The site on this helix-turn-helix domain protein from Pseudomonadota poses a problem of mixed charge. Arginines lie among aspartates and glutamates, with only modest nonpolar patches between them, and a binder has to cover this surface without stranding polar groups away from water. The binder here is a nanobody. All structures and outcomes are computed predictions, untested by experiment.

Target sequence: MPISSPRHAHDPVLTALGDAIRRSRRARGISQEDLAHVSAVDRSYMSSIERGVQNPGLVSIVRIARAMDMTVTELMAEAEL

Starting nanobody: EVQLLESGGGEVQPGGSLRLSCAASGFTFDDYGMHWYRQAPGKQREWVSTIQSDGLTLYASSVKGRFTISRDNAKNTLYLQMSSLRAEDTAVYYCAKIEHRRGRSTVNIYWGQGTLVTVKP

This is the structural model for those sequences.
């Protein structure tokens, strides 16, 4: 039995989080490549997160928020979660 | 009232150095991350570097290793030391304070007037 997490494409929670990250990044003028780099994730993973087809773990969410000089609370508020 | 005043821009040769300063007032400087942005002619304003309230520094890949952001909380001043300057670094540089408003979907960014950096051929 594989242990890998299933992908959750089109999950409304993941879509909301991904949209909030993308909006927050664009509002700050940060490229997707730079956000990935400063968050210590690869660019394809960041792209998947922003598209809502990846369920990032809590540590990744914290890193992404911090890379944008945001708290997790602020990021979740942006996502309406 | 938040006020940000950049200085230190000018003309330099490729490979040269400049130090930008930003005098801040109207808020508790120590409590906020501070940011540098730049805007080249005909391009969108882009993020350059951030220094967070706890001192963590972040850099766009295009400037990492060449630029150093710092702050002096006693003087309410943000700095950007630029080294190994290239033609693509030519831009108006802006100091910025970012405030996440309570509630959804708004970010309030306070900008300075900008200071021009020109890297000559």

Numbering is sequential along each chain, and mutated positions always belong to the binder.

## Round 1

Mutating R to D at position 104 and S to T at position 105 is predicted to be harmful relative to the start. These CDR3 positions lose a salt bridge to target E80 and a backbone hydrogen bond to target E78, respectively. An aspartate may be unwelcome near those acids. The start remains the current lead.

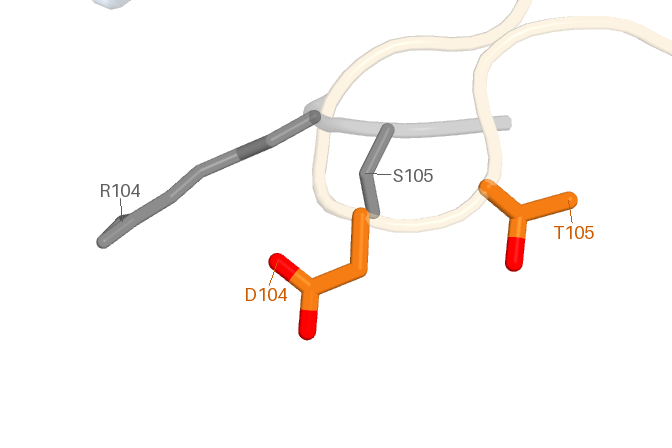
R to D at position 104 and S to T at position 105, with the old binder overlaid on the new pose (old side chains gray, new orange, target residues blue when close enough to draw). The close-ups each come from a single predicted structure, whose polar contacts are dashed; the text goes by what most predictions agree on, which may be fewer bonds.

## Round 2

Together, L to F at position 56 and H to N at position 100 are computed to be favorable, and both are kept. In CDR2, F56 lies against target R66 as leucine does. In CDR3, histidine only rests on target E74, whereas asparagine hydrogen-bonds to target R28 and E74 and touches M70. An amide can both donate and accept, which plausibly suits these opposite charges, though neither mutation is tested alone.

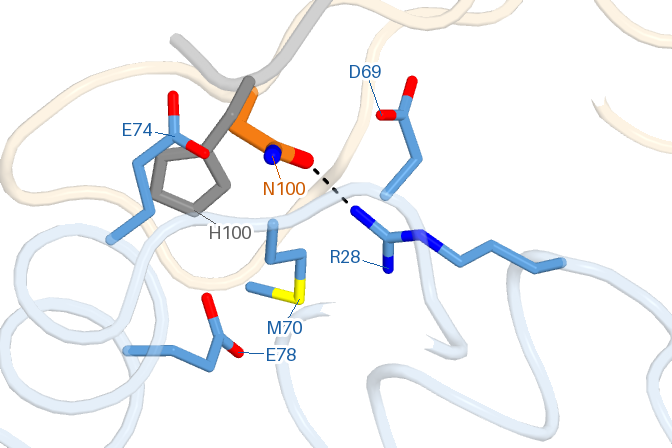
H to N at position 100, with target R28, D69, M70, E74 and E78.

## Round 3

Q to L at position 52 with T to G at position 106 is predicted to be helpful and becomes the current lead. Leucine in CDR2 gives up glutamine's hydrogen bonds to target R66 and lies against R66 and D69. Position 106 still only grazes target E78. Elsewhere, binder N100 gains a hydrogen bond to the target D69 backbone, binder V107 meets target R28, and binder T50 leaves D69. The benefit may come from a resettled CDR3.

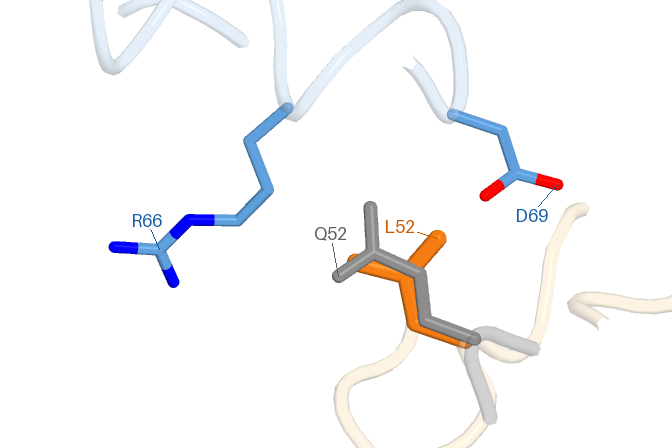
Q to L at position 52, with target R66 and D69.

## Round 4

The combination of G to E at position 33 and G to Y at position 103 is computed to be strongly unfavorable. The glycines, in CDR1 and CDR3, skim target D69 and target A77 and E78, respectively. The variant has no reliable placement, so crowding or repulsion from D69 is only a guess.

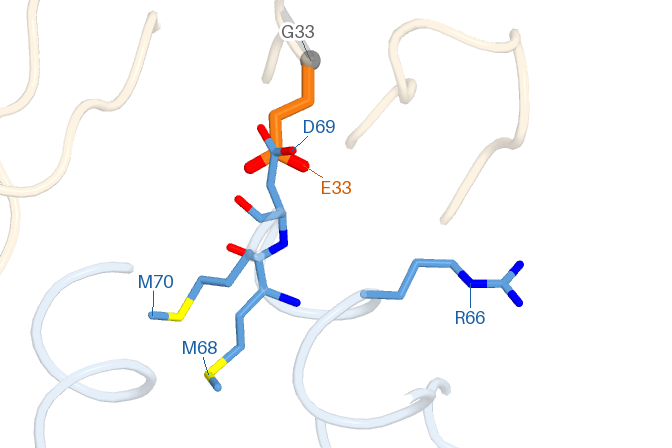
G to E at position 33, overlaid on the earlier pose, with target R66, M68, D69 and M70.

## Round 5

L to R at position 52 plus N to Q at position 100 is predicted to be harmless but no improvement, so the current lead stays. Arginine adds a salt bridge to target D69 while approaching the like charge of target R66, effects that may cancel. Glutamine keeps the hydrogen bond to target R28 but trades those to target E74 and D69 for E78.

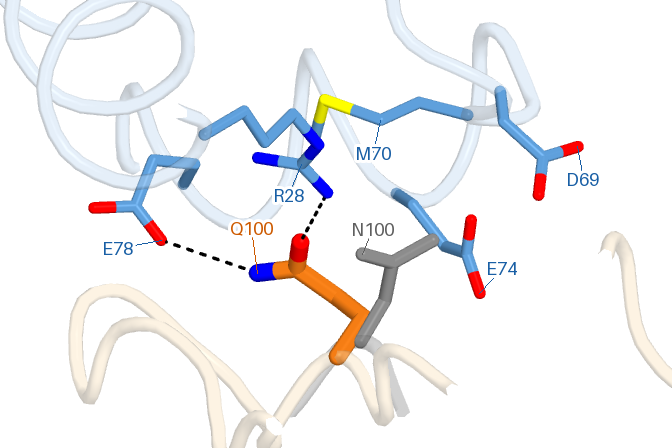
N to Q at position 100, with target R28, D69, M70, E74 and E78.

## Round 6

Changing L to F at position 58 and I to E at position 98 is computed to be unfavorable. In CDR2, F58 extends leucine's contact with target V38 and A67 to R66. In CDR3, E98 forms a salt bridge with target R28, which isoleucine only brushes. However, binder N100 loses its hydrogen bonds, suggesting that the new pairing disrupts a more useful network.

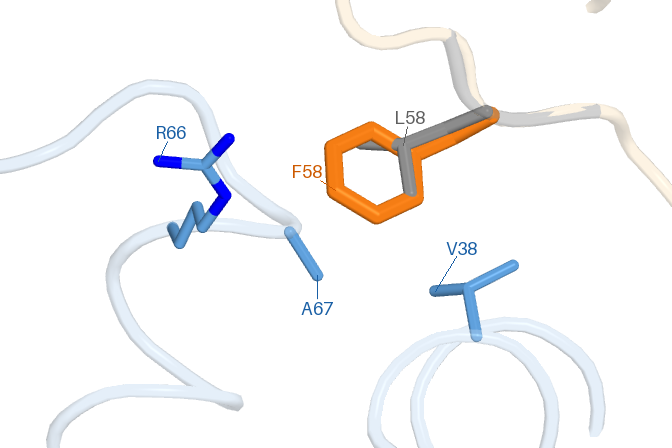
L to F at position 58, with target V38, R66 and A67.

## Round 7

I to D at position 98 and N to H at position 100 are jointly predicted to be very harmful. No dependable pose emerges. Both positions face target R28 in the current lead, so the network around it may again be disturbed.

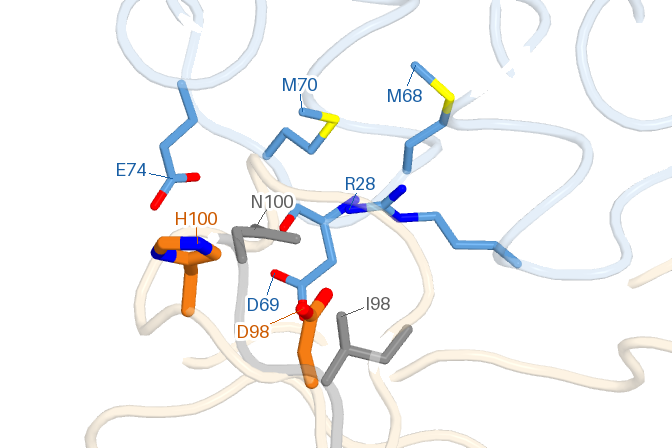
I to D at position 98 and N to H at position 100, overlaid on the earlier pose, near target R28, D69 and E74.

## Round 8

For G to H at position 103 with R to N at position 104, the computed effect is neutral, and neither is kept. Both new residues lack lasting target contact. Arginine's salt bridge to target E80 thus looks dispensable, perhaps because it comes with repulsion from target R23.

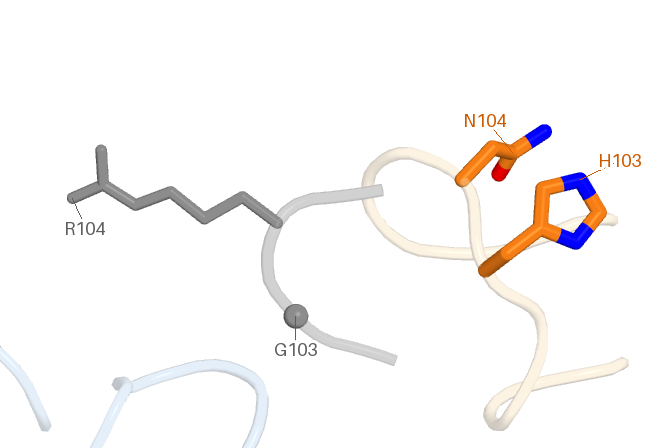
G to H at position 103 and R to N at position 104, with the old binder overlaid on the new pose.

## Round 9

Pairing L to H at position 52 with R to K at position 104 is predicted to be harmful. Histidine retains leucine's contacts and adds a hydrogen bond to the target R66 backbone. Lysine loses target E80 and hardly reaches E78. Since losing E80 is tolerated in round 8, the contacts do not clearly explain the decline.

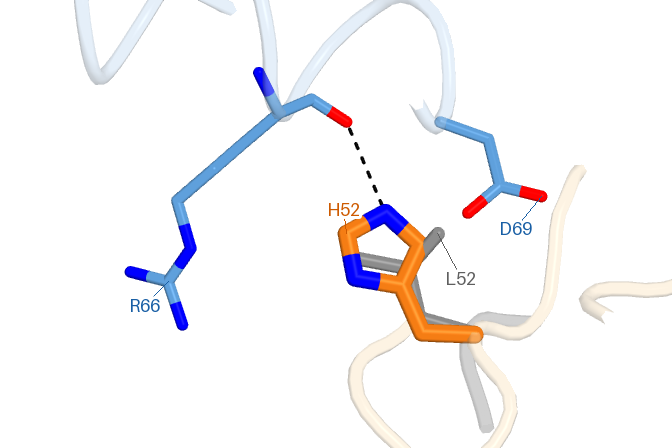
L to H at position 52, with target R66 and D69.

## Round 10

G to P at position 103 and R to K at position 104 are predicted to be harmless, leaving the current lead in place. Proline rests on target A77, which glycine only skims. This time lysine preserves the salt bridge to target E80 and adds a backbone hydrogen bond to target E78, still close to target R23. Binder V107 loses target R28, possibly offsetting the additions.

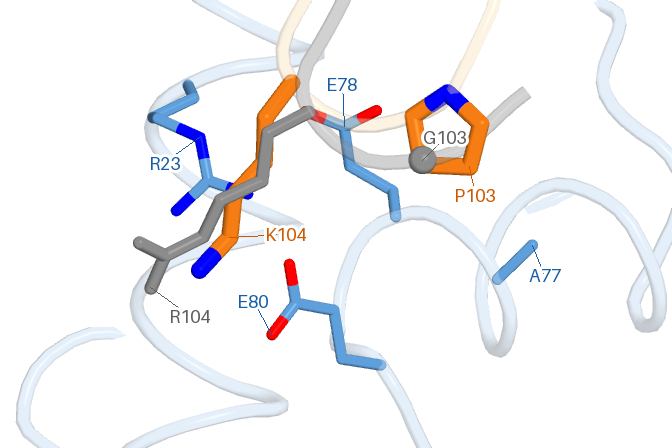
G to P at position 103 and R to K at position 104, with target R23, A77, E78 and E80.

## Round 11

Mutating L to K at position 58 and N to I at position 100 is computed to be highly unfavorable. The binder cannot be placed with confidence. Lysine would bring charge to nonpolar target V38 and A67, and isoleucine cannot make asparagine's side-chain hydrogen bonds, so either could be responsible.

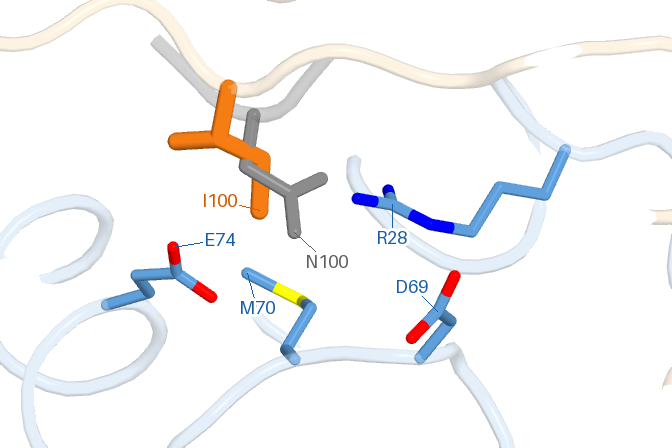
N to I at position 100, overlaid on the earlier pose, with target R28, D69, M70 and E74.

## Round 12

L to K at position 52, alongside I to E at position 98, is predicted to be very harmful. There is no trustworthy pose to inspect. Lysine would sit by target R66 and D69, where arginine is tolerated in round 5. Glutamate would face target R28, as in the unfavorable round 6, making it a suspect.

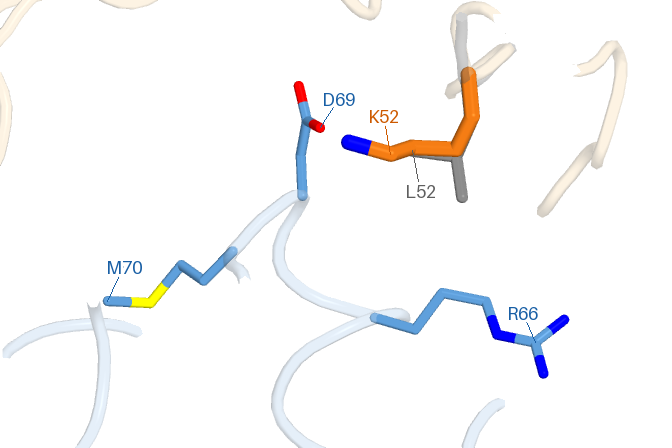
L to K at position 52, overlaid on the earlier pose, with target R66, D69 and M70.

## Round 13

L to F at position 58 and R to L at position 102 are computed to be favorable, and both enter the current lead. The ring again adds target R66 to V38 and A67. In CDR3, leucine settles onto target T73, E74 and A77, where arginine finds no stable contact. Binder S105 and G106 gain backbone hydrogen bonds to target E78, while binder F56 leaves R66 and binder R104 loses its salt bridge. Broader packing may outweigh these losses.

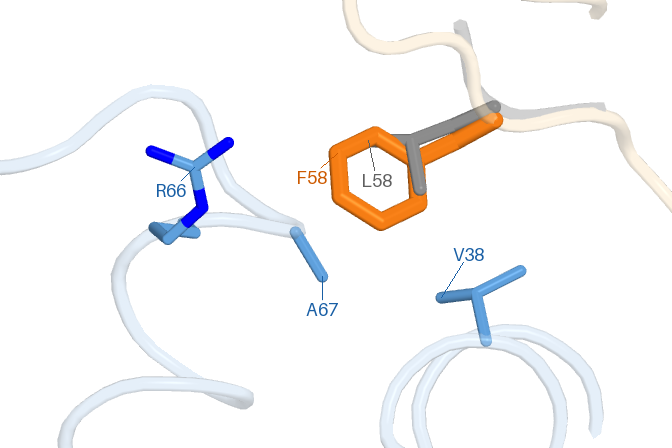
L to F at position 58, with target V38, R66 and A67.

## Round 14

The prediction for I to L at position 98 with L to R at position 102 is neutral, and the pair is not kept. Binder L98 contacts target R28 as isoleucine does. Position 102 loses its packing, but binder R104 gains salt bridges to target D19 and E80, which may compensate. Binder L102 therefore seems inessential.

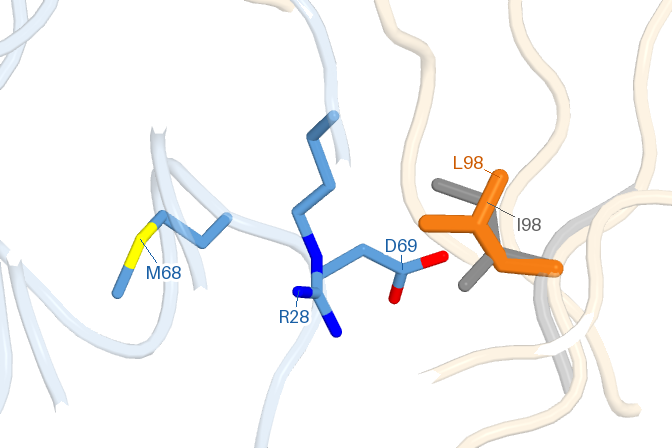
I to L at position 98, with target R28, M68 and D69.

## Round 15

Combining L to N at position 52 with G to R at position 103 is computed to be strongly unfavorable. The pose is too uncertain to show why. Asparagine may cover target R66 and D69 less well than leucine, or arginine may disturb the loop beside target A77 and E78.

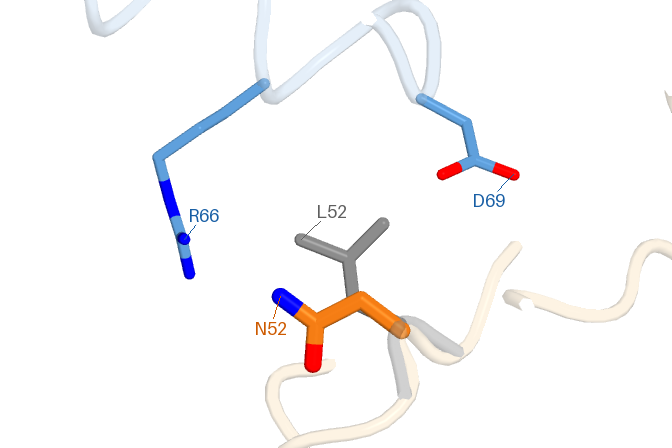
L to N at position 52, overlaid on the earlier pose, with target R66 and D69.

## Round 16

N to H at position 100 and G to T at position 106 are predicted to be very harmful. Histidine still touches target E74 but lacks the hydrogen bonds to target R28, D69 and E74. Threonine loses glycine's backbone hydrogen bond to target E78. Restoring these starting residues appears to loosen CDR3.

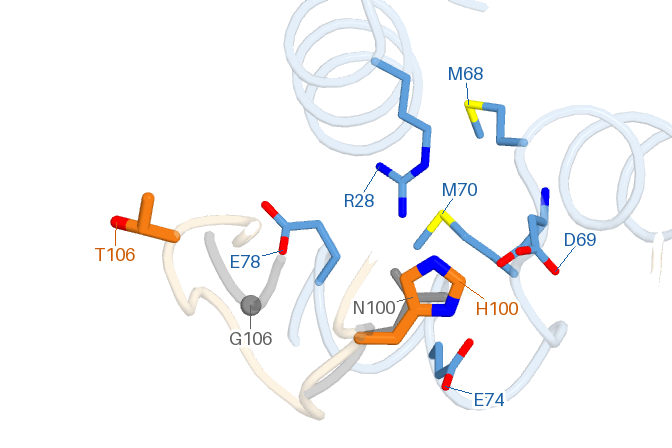
N to H at position 100 and G to T at position 106, near target R28, D69, E74 and E78.

## Round 17

With I to L at position 98 and N to P at position 100, the result is computed to be unfavorable. Leucine maintains contact with target R28. Proline touches target E74 without asparagine's hydrogen bonds, and binder L102 loses its packing. Because L98 is tolerated in round 14, proline is the likelier cause.

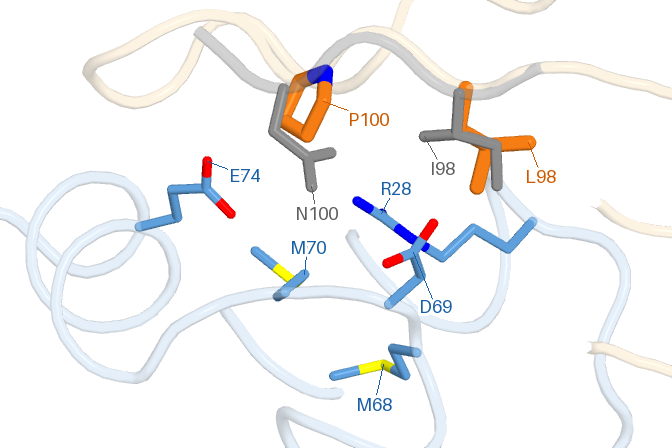
I to L at position 98 and N to P at position 100, near target R28, D69 and E74.

## What the predictions favor

The best design comes from round 13 and is predicted to be far better than the start, with a confidently modelled interface. It carries L52, F56, F58, N100, L102 and G106.

Final sequence: EVQLLESGGGEVQPGGSLRLSCAASGFTFDDYGMHWYRQAPGKQREWVSTILSDGFTFYASSVKGRFTISRDNAKNTLYLQMSSLRAEDTAVYYCAKIENRLGRSGVNIYWGQGTLVTVKP

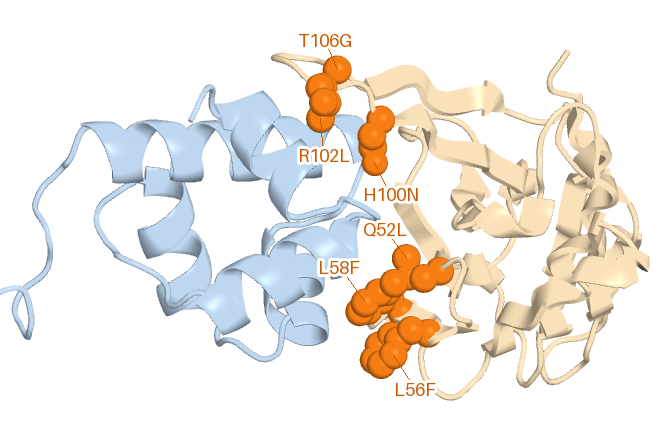
The final complex, with the target pale blue, the binder pale orange and mutated side chains as orange spheres.

The predictions favor an amide at binder position 100, where asparagine links target R28, D69 and E74. They also favor nonpolar side chains: leucine at 52 against target R66 and D69, phenylalanine at 58 over target V38 and A67, and isoleucine or leucine at 98 beside target R28. Glycine at 106 offers its backbone to target E78, while positions 102 and 104 appear more forgiving. All mutations come in pairs, so these individual preferences are inferences.

Unmutated binder residues carry much of the remaining modelled interface: H35 meets target D69, Y37 target R28, W47 target G29 and I30, D54 target R66, and S61 target D34.

The predictions argue against acids at binder position 98, against histidine, isoleucine or proline at 100, and more tentatively against charge at 33 or 58. Despite this target's many charges, they favor preserving hydrogen bonds and packing over adding salt bridges.